# Antibody Fv swaps against a DUF721 domain-containing protein

The site on this DUF721 domain-containing protein from a Bacteroidales bacterium posed a mixed chemical problem. Its helices displayed leucine, valine and isoleucine among glutamate, lysine and arginine, so a binder had to cover greasy surface while accommodating nearby charges. Nothing was measured: every structure was modelled, and every effect on binding was judged computationally from the modelled interface.

Target sequence: MGEPKSIGELLSKTLYNYKIEKKYALALIKANWEALVGSYIAQNTNSLDLRNKTLYININSAIIRYELSLQTEELVKRINLLFPYKIVHKINV

Starting Fv: VH: DVQLKQSGPGLVQPSQSLSITCTVSGFLLRLSNIHWVRQSPGKGLEWLGVIRFDGTTRYNAAFISRLTISKDNSKSQVFFKMNSLQANDTGIYYCGRTHLFRFIDYWGQGTSVTVSS VL: DIQMTQTTSSLSASLGDRVTISCRASQDIRSYLNWYQQKPDGTVKLLIYYANELQSGVPSRFSGSGSGTDYSLTISNLEQEDIATYFCQQSFSSSWTFGGGTKLEIK

Predicted starting complex, target first:
Amino acid sequence: MGEPKSIGELLSKTLYNYKIEKKYALALIKANWEALVGSYIAQNTNSLDLRNKTLYININSAIIRYELSLQTEELVKRINLLFPYKIVHKINV
Amino acid sequence: DVQLKQSGPGLVQPSQSLSITCTVSGFLLRLSNIHWVRQSPGKGLEWLGVIRFDGTTRYNAAFISRLTISKDNSKSQVFFKMNSLQANDTGIYYCGRTHLFRFIDYWGQGTSVTVSS
Amino acid sequence: DIQMTQTTSSLSASLGDRVTISCRASQDIRSYLNWYQQKPDGTVKLLIYYANELQSGVPSRFSGSGSGTDYSLTISNLEQEDIATYFCQQSFSSSWTFGGGTKLEIK
Repeated sequence: MGEPKSIGELLSKTLYNYKIEKKYALALIKANWEALVGSYIAQNTNSLDLRNKTLYININSAIIRYELSLQTEELVKRINLLFPYKIVHKINV
Repeated sequence: DVQLKQSGPGLVQPSQSLSITCTVSGFLLRLSNIHWVRQSPGKGLEWLGVIRFDGTTRYNAAFISRLTISKDNSKSQVFFKMNSLQANDTGIYYCGRTHLFRFIDYWGQGTSVTVSS
Repeated sequence: DIQMTQTTSSLSASLGDRVTISCRASQDIRSYLNWYQQKPDGTVKLLIYYANELQSGVPSRFSGSGSGTDYSLTISNLEQEDIATYFCQQSFSSSWTFGGGTKLEIK
């Protein structure tokens, strides 16, 4: 059985895995976007970005932005079903 | 292709239970809400209830005492059970899917239910 | 519950006609109004959501309008396949309700 890595090596591995997990998280959300929100919202979504546990959704349609703003708590719950723990805490539309 | 396929027609004796299975394909049940709506000669279309993506339910107050909706995500199936049927429960029962917006974008084919007197 | 009224239960029109079907809500529903088509064989399709948004795959001869309590569905250039019953439905409240339906026949 090998000795544990140094504290510096362990911290670096932890940060690397966290960075990969965030990048993977956005990619998974994007890949499942239509399944999460339906074709109407998906067709009208310009971009998605995940920063500081907030998902930023860029939509030009005022009607879609308004309806989506009313559903953010449900959408957060749906998105987090893709992951073993809560990745998205807040949605900004 | 999105489909909701319902179990076949039902003949139910008065005071018995109705059971309908809605089997879905072409989408993930675990990310969707499934509603139930019936059409009867006396009252037209009536919303009966919903099972949400997370398994929580909401029922029309007129039916809450005798209606149970459940699901099995691994089988892509939603189960509808209504107890104590009467003649005025005769009609066509539909399942339907929603996502975030508040409309049913796909409907099952309907299940004809007759409650004999 | 919010009452949805379609005063015309049956309507006859000719091919090529422009037909308007009315729907009234008992209170302001803020355009949370959907239109469904039920074919004679019982199949149901979404046509219009949020009062005036056309569902994907629905012909552009269908349009919706209205706000507040008064809404309508218009079918321009009526075709044989439009023989159906049309239902409005409000989704403003958590207790969804439907209009009584308008049966469209081609004479």

H: and L: mark the binder's heavy and light chains, and unprefixed residues belong to the target. Numbering is sequential along each chain. Every mutant was built on, and compared with, the best design so far.

## H:L31I + H:L100Q + H:R102Q + L:Y50D

For H:L31I + H:L100Q + H:R102Q + L:Y50D, predicted binding strength shrank sharply. H:Leu31 in CDR-H1 had rested on Leu36, Leu81 and Leu82, and H:Leu100 in CDR-H3 on Val37, Glu74, Leu75 and Arg78. H:Arg102 and L:Tyr50 had only grazed the target. The mutant could not be placed reliably, though disturbing both leucines was a plausible cause.

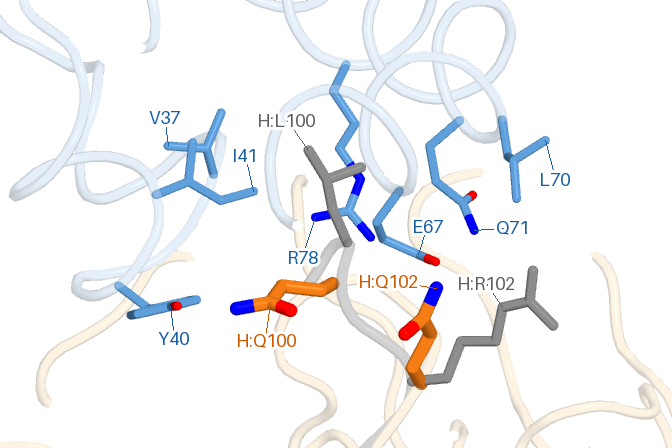
H:L100Q + H:R102Q laid onto the earlier pose near Val37, Gln71 and Arg78, with old side chains gray, new ones orange and target residues blue. The close-ups each come from a single predicted structure, whose polar contacts are dashed; the text follows the consensus of the predictions, so the two can differ.

## H:F53E + H:H99I + H:R102W + L:Y49M

The binder with H:F53E + H:H99I + H:R102W + L:Y49M was predicted to underperform the best design so far. H:Phe53 in CDR-H2 had covered Glu74, Lys77, Arg78 and Leu81, H:His99 had hydrogen-bonded to the Ala35 backbone, and framework residue L:Tyr49 had leaned on Tyr40. The new pose was uncertain, and no single swap could be blamed.

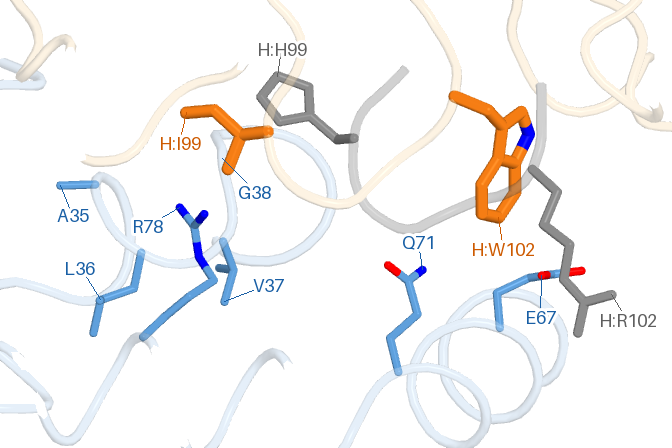
H:H99I + H:R102W near Ala35, Val37 and Gln71.

## H:L100Q + H:R102K

For H:L100Q + H:R102K, the model expected binding to fall. No dependable pose emerged. Lysine kept the charge of the peripheral H:Arg102, so suspicion fell on the polar amide replacing leucine against Val37 and Leu75.

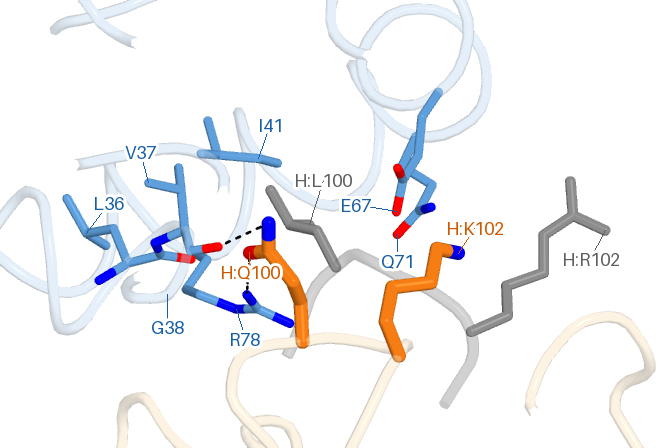
H:L100Q + H:R102K near Val37, Gln71 and Arg78.

## H:F53L + H:L100M + H:F101Y + H:R102Y

H:F53L + H:L100M + H:F101Y + H:R102Y modified the binder, and its predicted affinity fell steeply. The swaps reshaped H:Phe53 and H:Leu100 and added a hydroxyl to H:Phe101, which had lain against Ile41 and Glu67. The pose was unresolved, but hydrophobicity alone seemed insufficient.

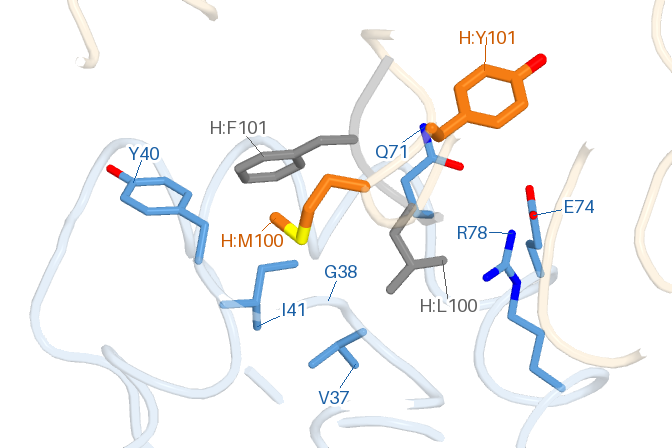
H:L100M + H:F101Y laid onto the earlier pose near Val37, Ile41 and Arg78.

## H:F53V + H:R102Y

For H:F53V + H:R102Y, computed binding strength dropped greatly. Valine was probably too short to span Glu74 to Leu81 as the phenyl ring had. Without a trustworthy pose, harm from the new tyrosine also remained possible.

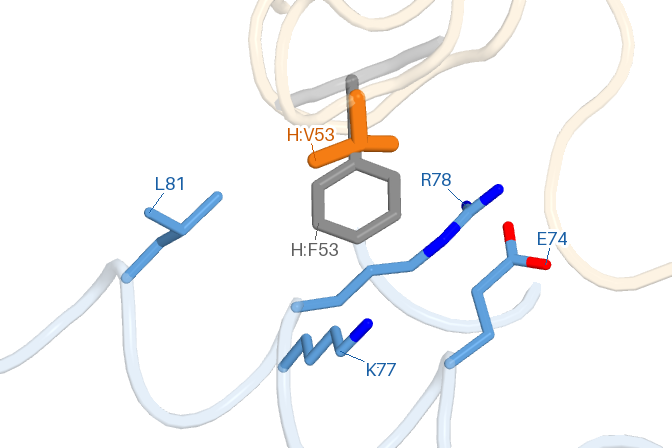
H:F53V laid onto the earlier pose near Glu74, Lys77, Arg78 and Leu81.

## H:L100R

The binder with H:L100R was predicted to trail the best design so far by a wide margin. Its placement was uncertain, but this lone swap implicated the position directly. A long, charged side chain presumably suited neither the greasy Val37 and Leu75 nor the positive Arg78.

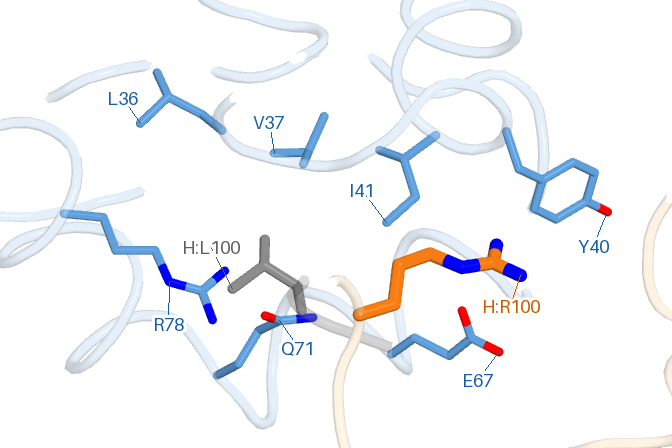
H:L100R near Val37, Ile41 and Arg78.

## H:F53M

For H:F53M, the model expected weaker binding and settled on no clear pose. Flexible methionine probably could not reproduce the ring's flat face against Leu81 and the aliphatic stems of Lys77 and Arg78.

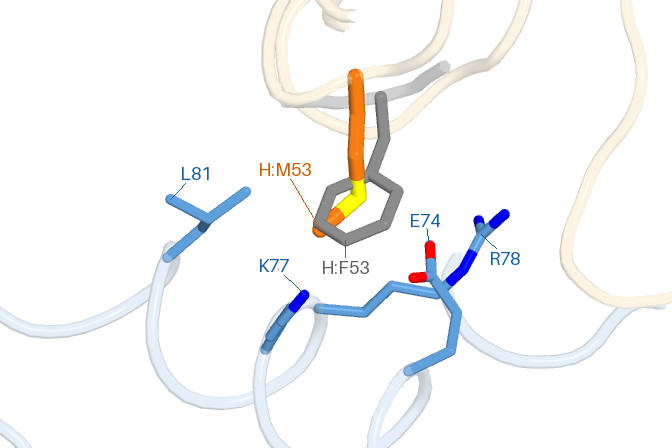
H:F53M near Glu74, Lys77, Arg78 and Leu81.

## H:L31G

With H:L31G, predicted affinity fell. The pose was unreliable, but glycine had no side chain to offer Leu36, Leu81 and Leu82. It could in principle keep the backbone hydrogen bond to Arg78, so lost packing was the likelier cause.

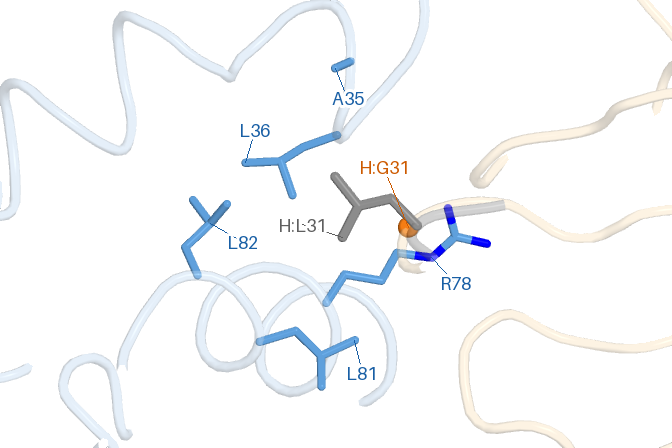
H:L31G near Leu36, Arg78, Leu81 and Leu82.

## L:Y49I + L:E53Q

For L:Y49I + L:E53Q, predicted binding strength grew, and both swaps were kept. Isoleucine still sat against Tyr40, while glutamine merely brushed it, giving up the glutamate's hydrogen bond. H:Phe101 newly reached Leu68. Shedding a charge near an acidic target surface may have helped, but the swaps were not tested separately.

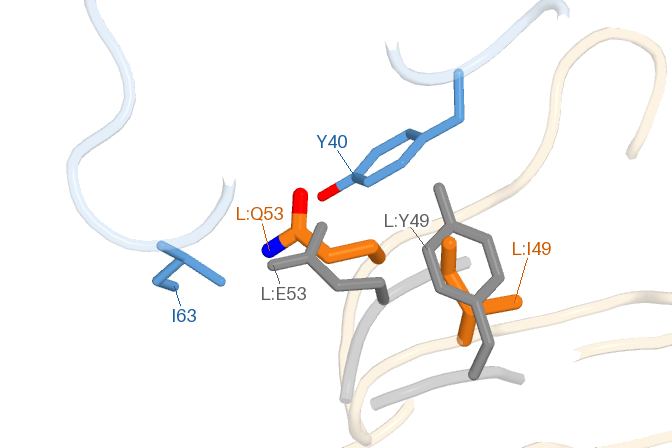
L:Y49I + L:E53Q near Tyr40 and Ile63.

## H:L31N + H:L100F + H:F103S + L:Y32W

The binder with H:L31N + H:L100F + H:F103S + L:Y32W was predicted to fall far short of the best design so far. H:Asn31 kept the backbone bond to Arg78 but left Leu36 and Leu81. H:Phe100 traded Glu74 for Leu68 and Gln71, H:Ser103 lost Tyr40, and L:Trp32 lacked the tyrosine's hydrogen bond to Glu67. H:His99 also lost its bond to Ala35, so the damage appeared widespread.

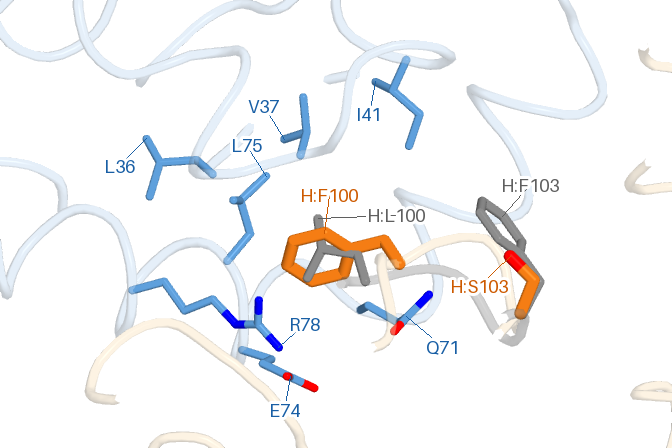
H:L100F + H:F103S near Val37, Leu75 and Arg78.

## H:H99G

For H:H99G, the model expected binding to rise greatly, and the swap was carried forward. Histidine's contacts with Ala35, Val37 and Gly38 disappeared, but the glycine backbone bonded to Arg78. H:Ser32 took over the bond to the Ala35 backbone, and H:Leu31 gained Asn32 and Leu82. Removing the side chain probably let the loops settle closer.

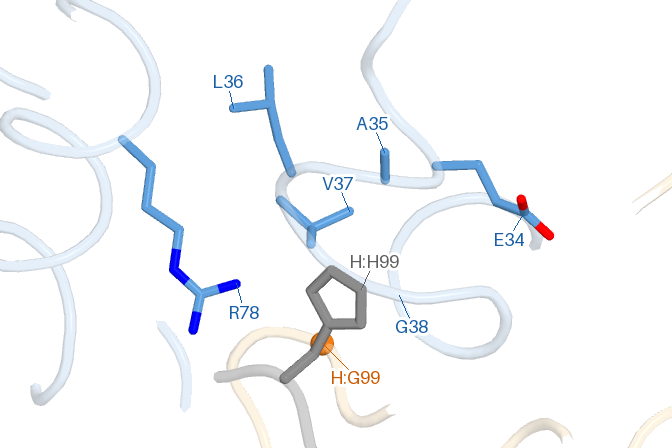
H:H99G near Ala35, Val37, Gly38 and Arg78.

## H:S32A + H:G55D + H:F101L + L:Y50I

H:S32A + H:G55D + H:F101L + L:Y50I raised predicted affinity, and all were retained. L:Ile50 added Ile63 to its contact with Glu67, a reasonable hydrophobic match. However, H:Leu101 kept only Ile41 and Glu67, giving up Tyr40, Ile64 and Leu68. H:Ala32 and H:Arg30 lost hydrogen bonds to the target backbone, and H:Asp55 made no lasting contact. The contacts did not readily explain the gain.

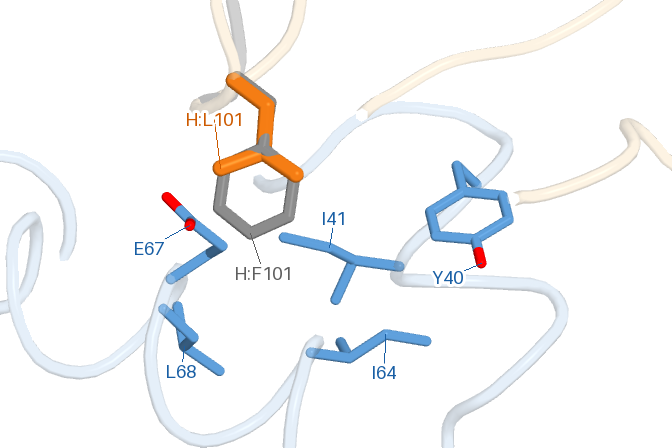
H:F101L near Tyr40, Ile41, Glu67 and Leu68.

## H:L100N + H:D105L

For H:L100N + H:D105L, computed binding strength shrank drastically, with no credible pose. H:Leu100 had by now been nestled among Val37, Ile41, Gln71, Glu74, Leu75 and Arg78, a poor setting for a small amide. Leucine at H:105 removed a like charge near Glu34, but its side chain could not form the aspartate's hydrogen bonds to Ser39.

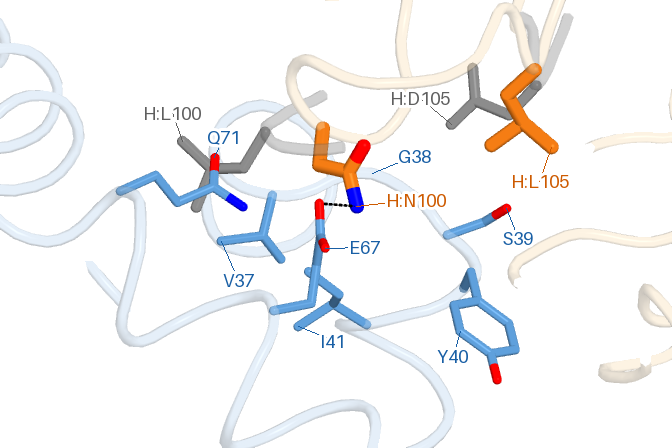
H:L100N + H:D105L near Val37, Ser39 and Ile41.

## H:L28Y + H:F103N + H:D105N + L:Y32W

The binder with H:L28Y + H:F103N + H:D105N + L:Y32W was predicted to underperform the best design so far badly. H:Tyr28 settled against Asn32, but H:Asn103 left Tyr40, H:Asn105 lost the bonds to Ser39, and L:Trp32 lost the bond to Glu67. H:Gly99 also released Arg78. These losses probably outweighed a new backbone bond from H:Leu100 to Gln71.

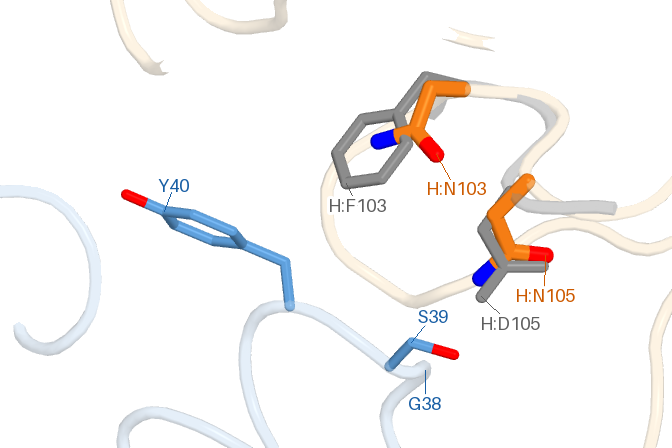
H:F103N + H:D105N near Gly38, Ser39 and Tyr40.

## H:L100Y

For H:L100Y, the model expected binding to fall. Tyrosine kept the backbone bond with Val37 and added hydrogen bonds to the backbone of Leu68, Gln71 and Thr72, yet no longer touched Glu74 or Arg78. Leucine's fit apparently mattered more than extra polar contacts.

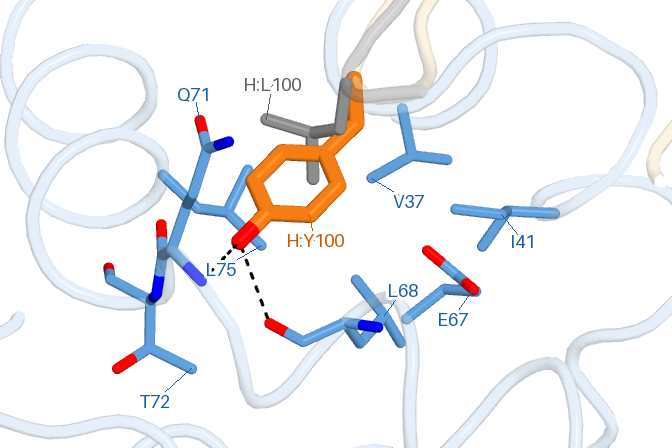
H:L100Y near Val37, Leu68, Gln71 and Thr72.

## H:T98S + H:F103L + H:Y106L + L:I50L

With H:T98S + H:F103L + H:Y106L + L:I50L, predicted affinity held steady, and the swaps were not adopted. H:Leu103 lost Tyr40 and L:Leu50 lost Ile63, while H:98 and H:106 had been marginal anyway. New packing of H:Leu101 on Tyr40, H:Phe27 on Ala35 and H:Arg97 on Glu34 may have compensated.

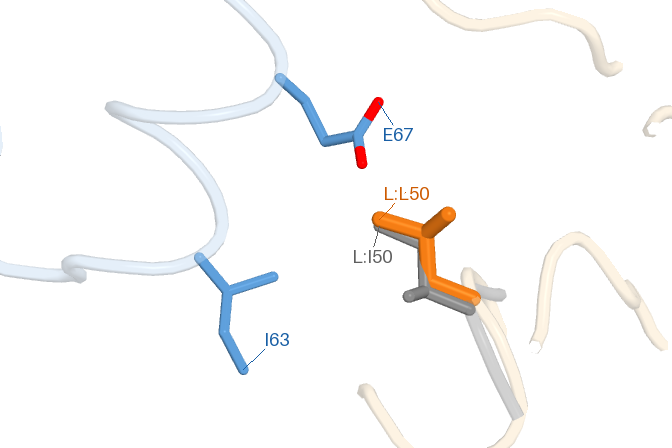
L:I50L near Ile63 and Glu67.

## L:Q55R

For L:Q55R, predicted binding strength was about unchanged, so glutamine stayed. It had rested on Tyr40, whereas arginine only skimmed Ser39 and Tyr40. This CDR-L2 position seemed to tolerate a charge without profiting from it.

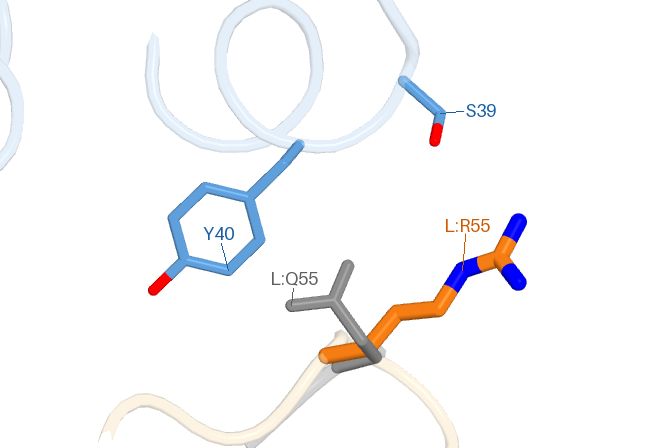
L:Q55R near Ser39 and Tyr40.

## H:R30S + H:L101T

The binder with H:R30S + H:L101T was predicted to bind less well than the best design so far. Serine hardly reached Leu81, where arginine had lain, and threonine kept Ile41 but lost Glu67. Either shortened side chain could have been responsible.

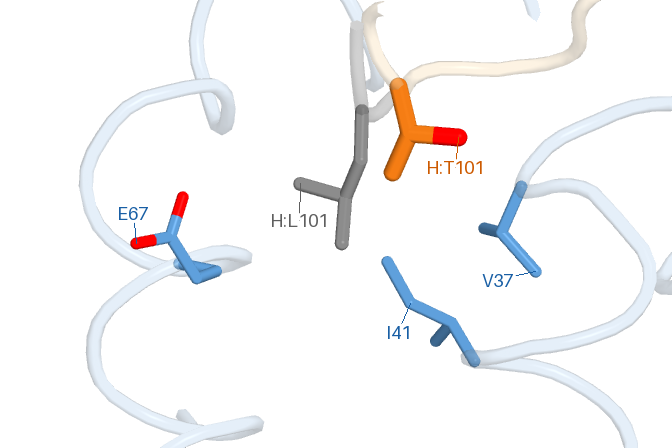
H:L101T near Val37, Ile41 and Glu67.

## The final design and what the target wanted

The best design overall carried H:S32A + H:G55D + H:H99G + H:F101L + L:Y49I + L:Y50I + L:E53Q. It had a confidently modelled interface and was predicted to bind far better than the starting Fv.

Final Fv: VH: DVQLKQSGPGLVQPSQSLSITCTVSGFLLRLANIHWVRQSPGKGLEWLGVIRFDDTTRYNAAFISRLTISKDNSKSQVFFKMNSLQANDTGIYYCGRTGLLRFIDYWGQGTSVTVSS VL: DIQMTQTTSSLSASLGDRVTISCRASQDIRSYLNWYQQKPDGTVKLLIIIANQLQSGVPSRFSGSGSGTDYSLTISNLEQEDIATYFCQQSFSSSWTFGGGTKLEIK

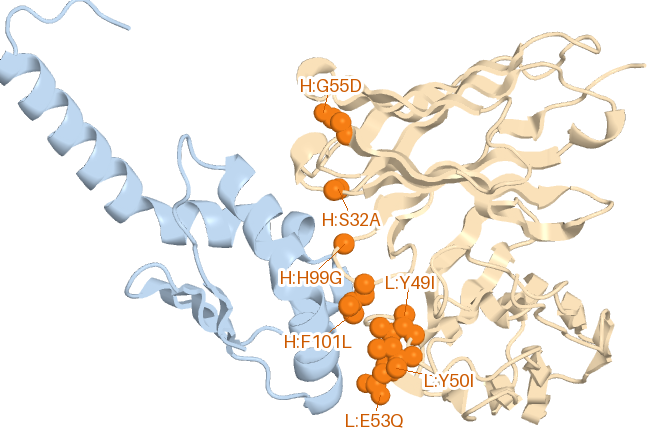
The final complex, with the target pale blue, the binder pale orange and side chains that differ from the start as orange spheres.

The predictions favored a hydrophobic core of H:Leu100 against Val37, Ile41 and Leu75, H:Leu31 against Leu36, Leu81 and Leu82, and H:Phe53 across Lys77, Arg78 and Leu81. Every mutant that altered these fared worse, and single swaps supported each position. Glycine at H:99 gave the clearest gain, apparently by making room.

With less certainty, since these swaps came in groups, the predictions favored leucine at H:101, isoleucines at L:49 and L:50, and neutral glutamine at L:53, which hydrogen-bonded to Tyr40 in the final model. They also favored keeping the hydrogen bonds of H:Asp105 to Ser39 and L:Tyr32 to Glu67. The changes to avoid were polar, charged or aromatic side chains at H:100, bulk at H:99, and loss of the leucine at H:31 or the ring at H:53.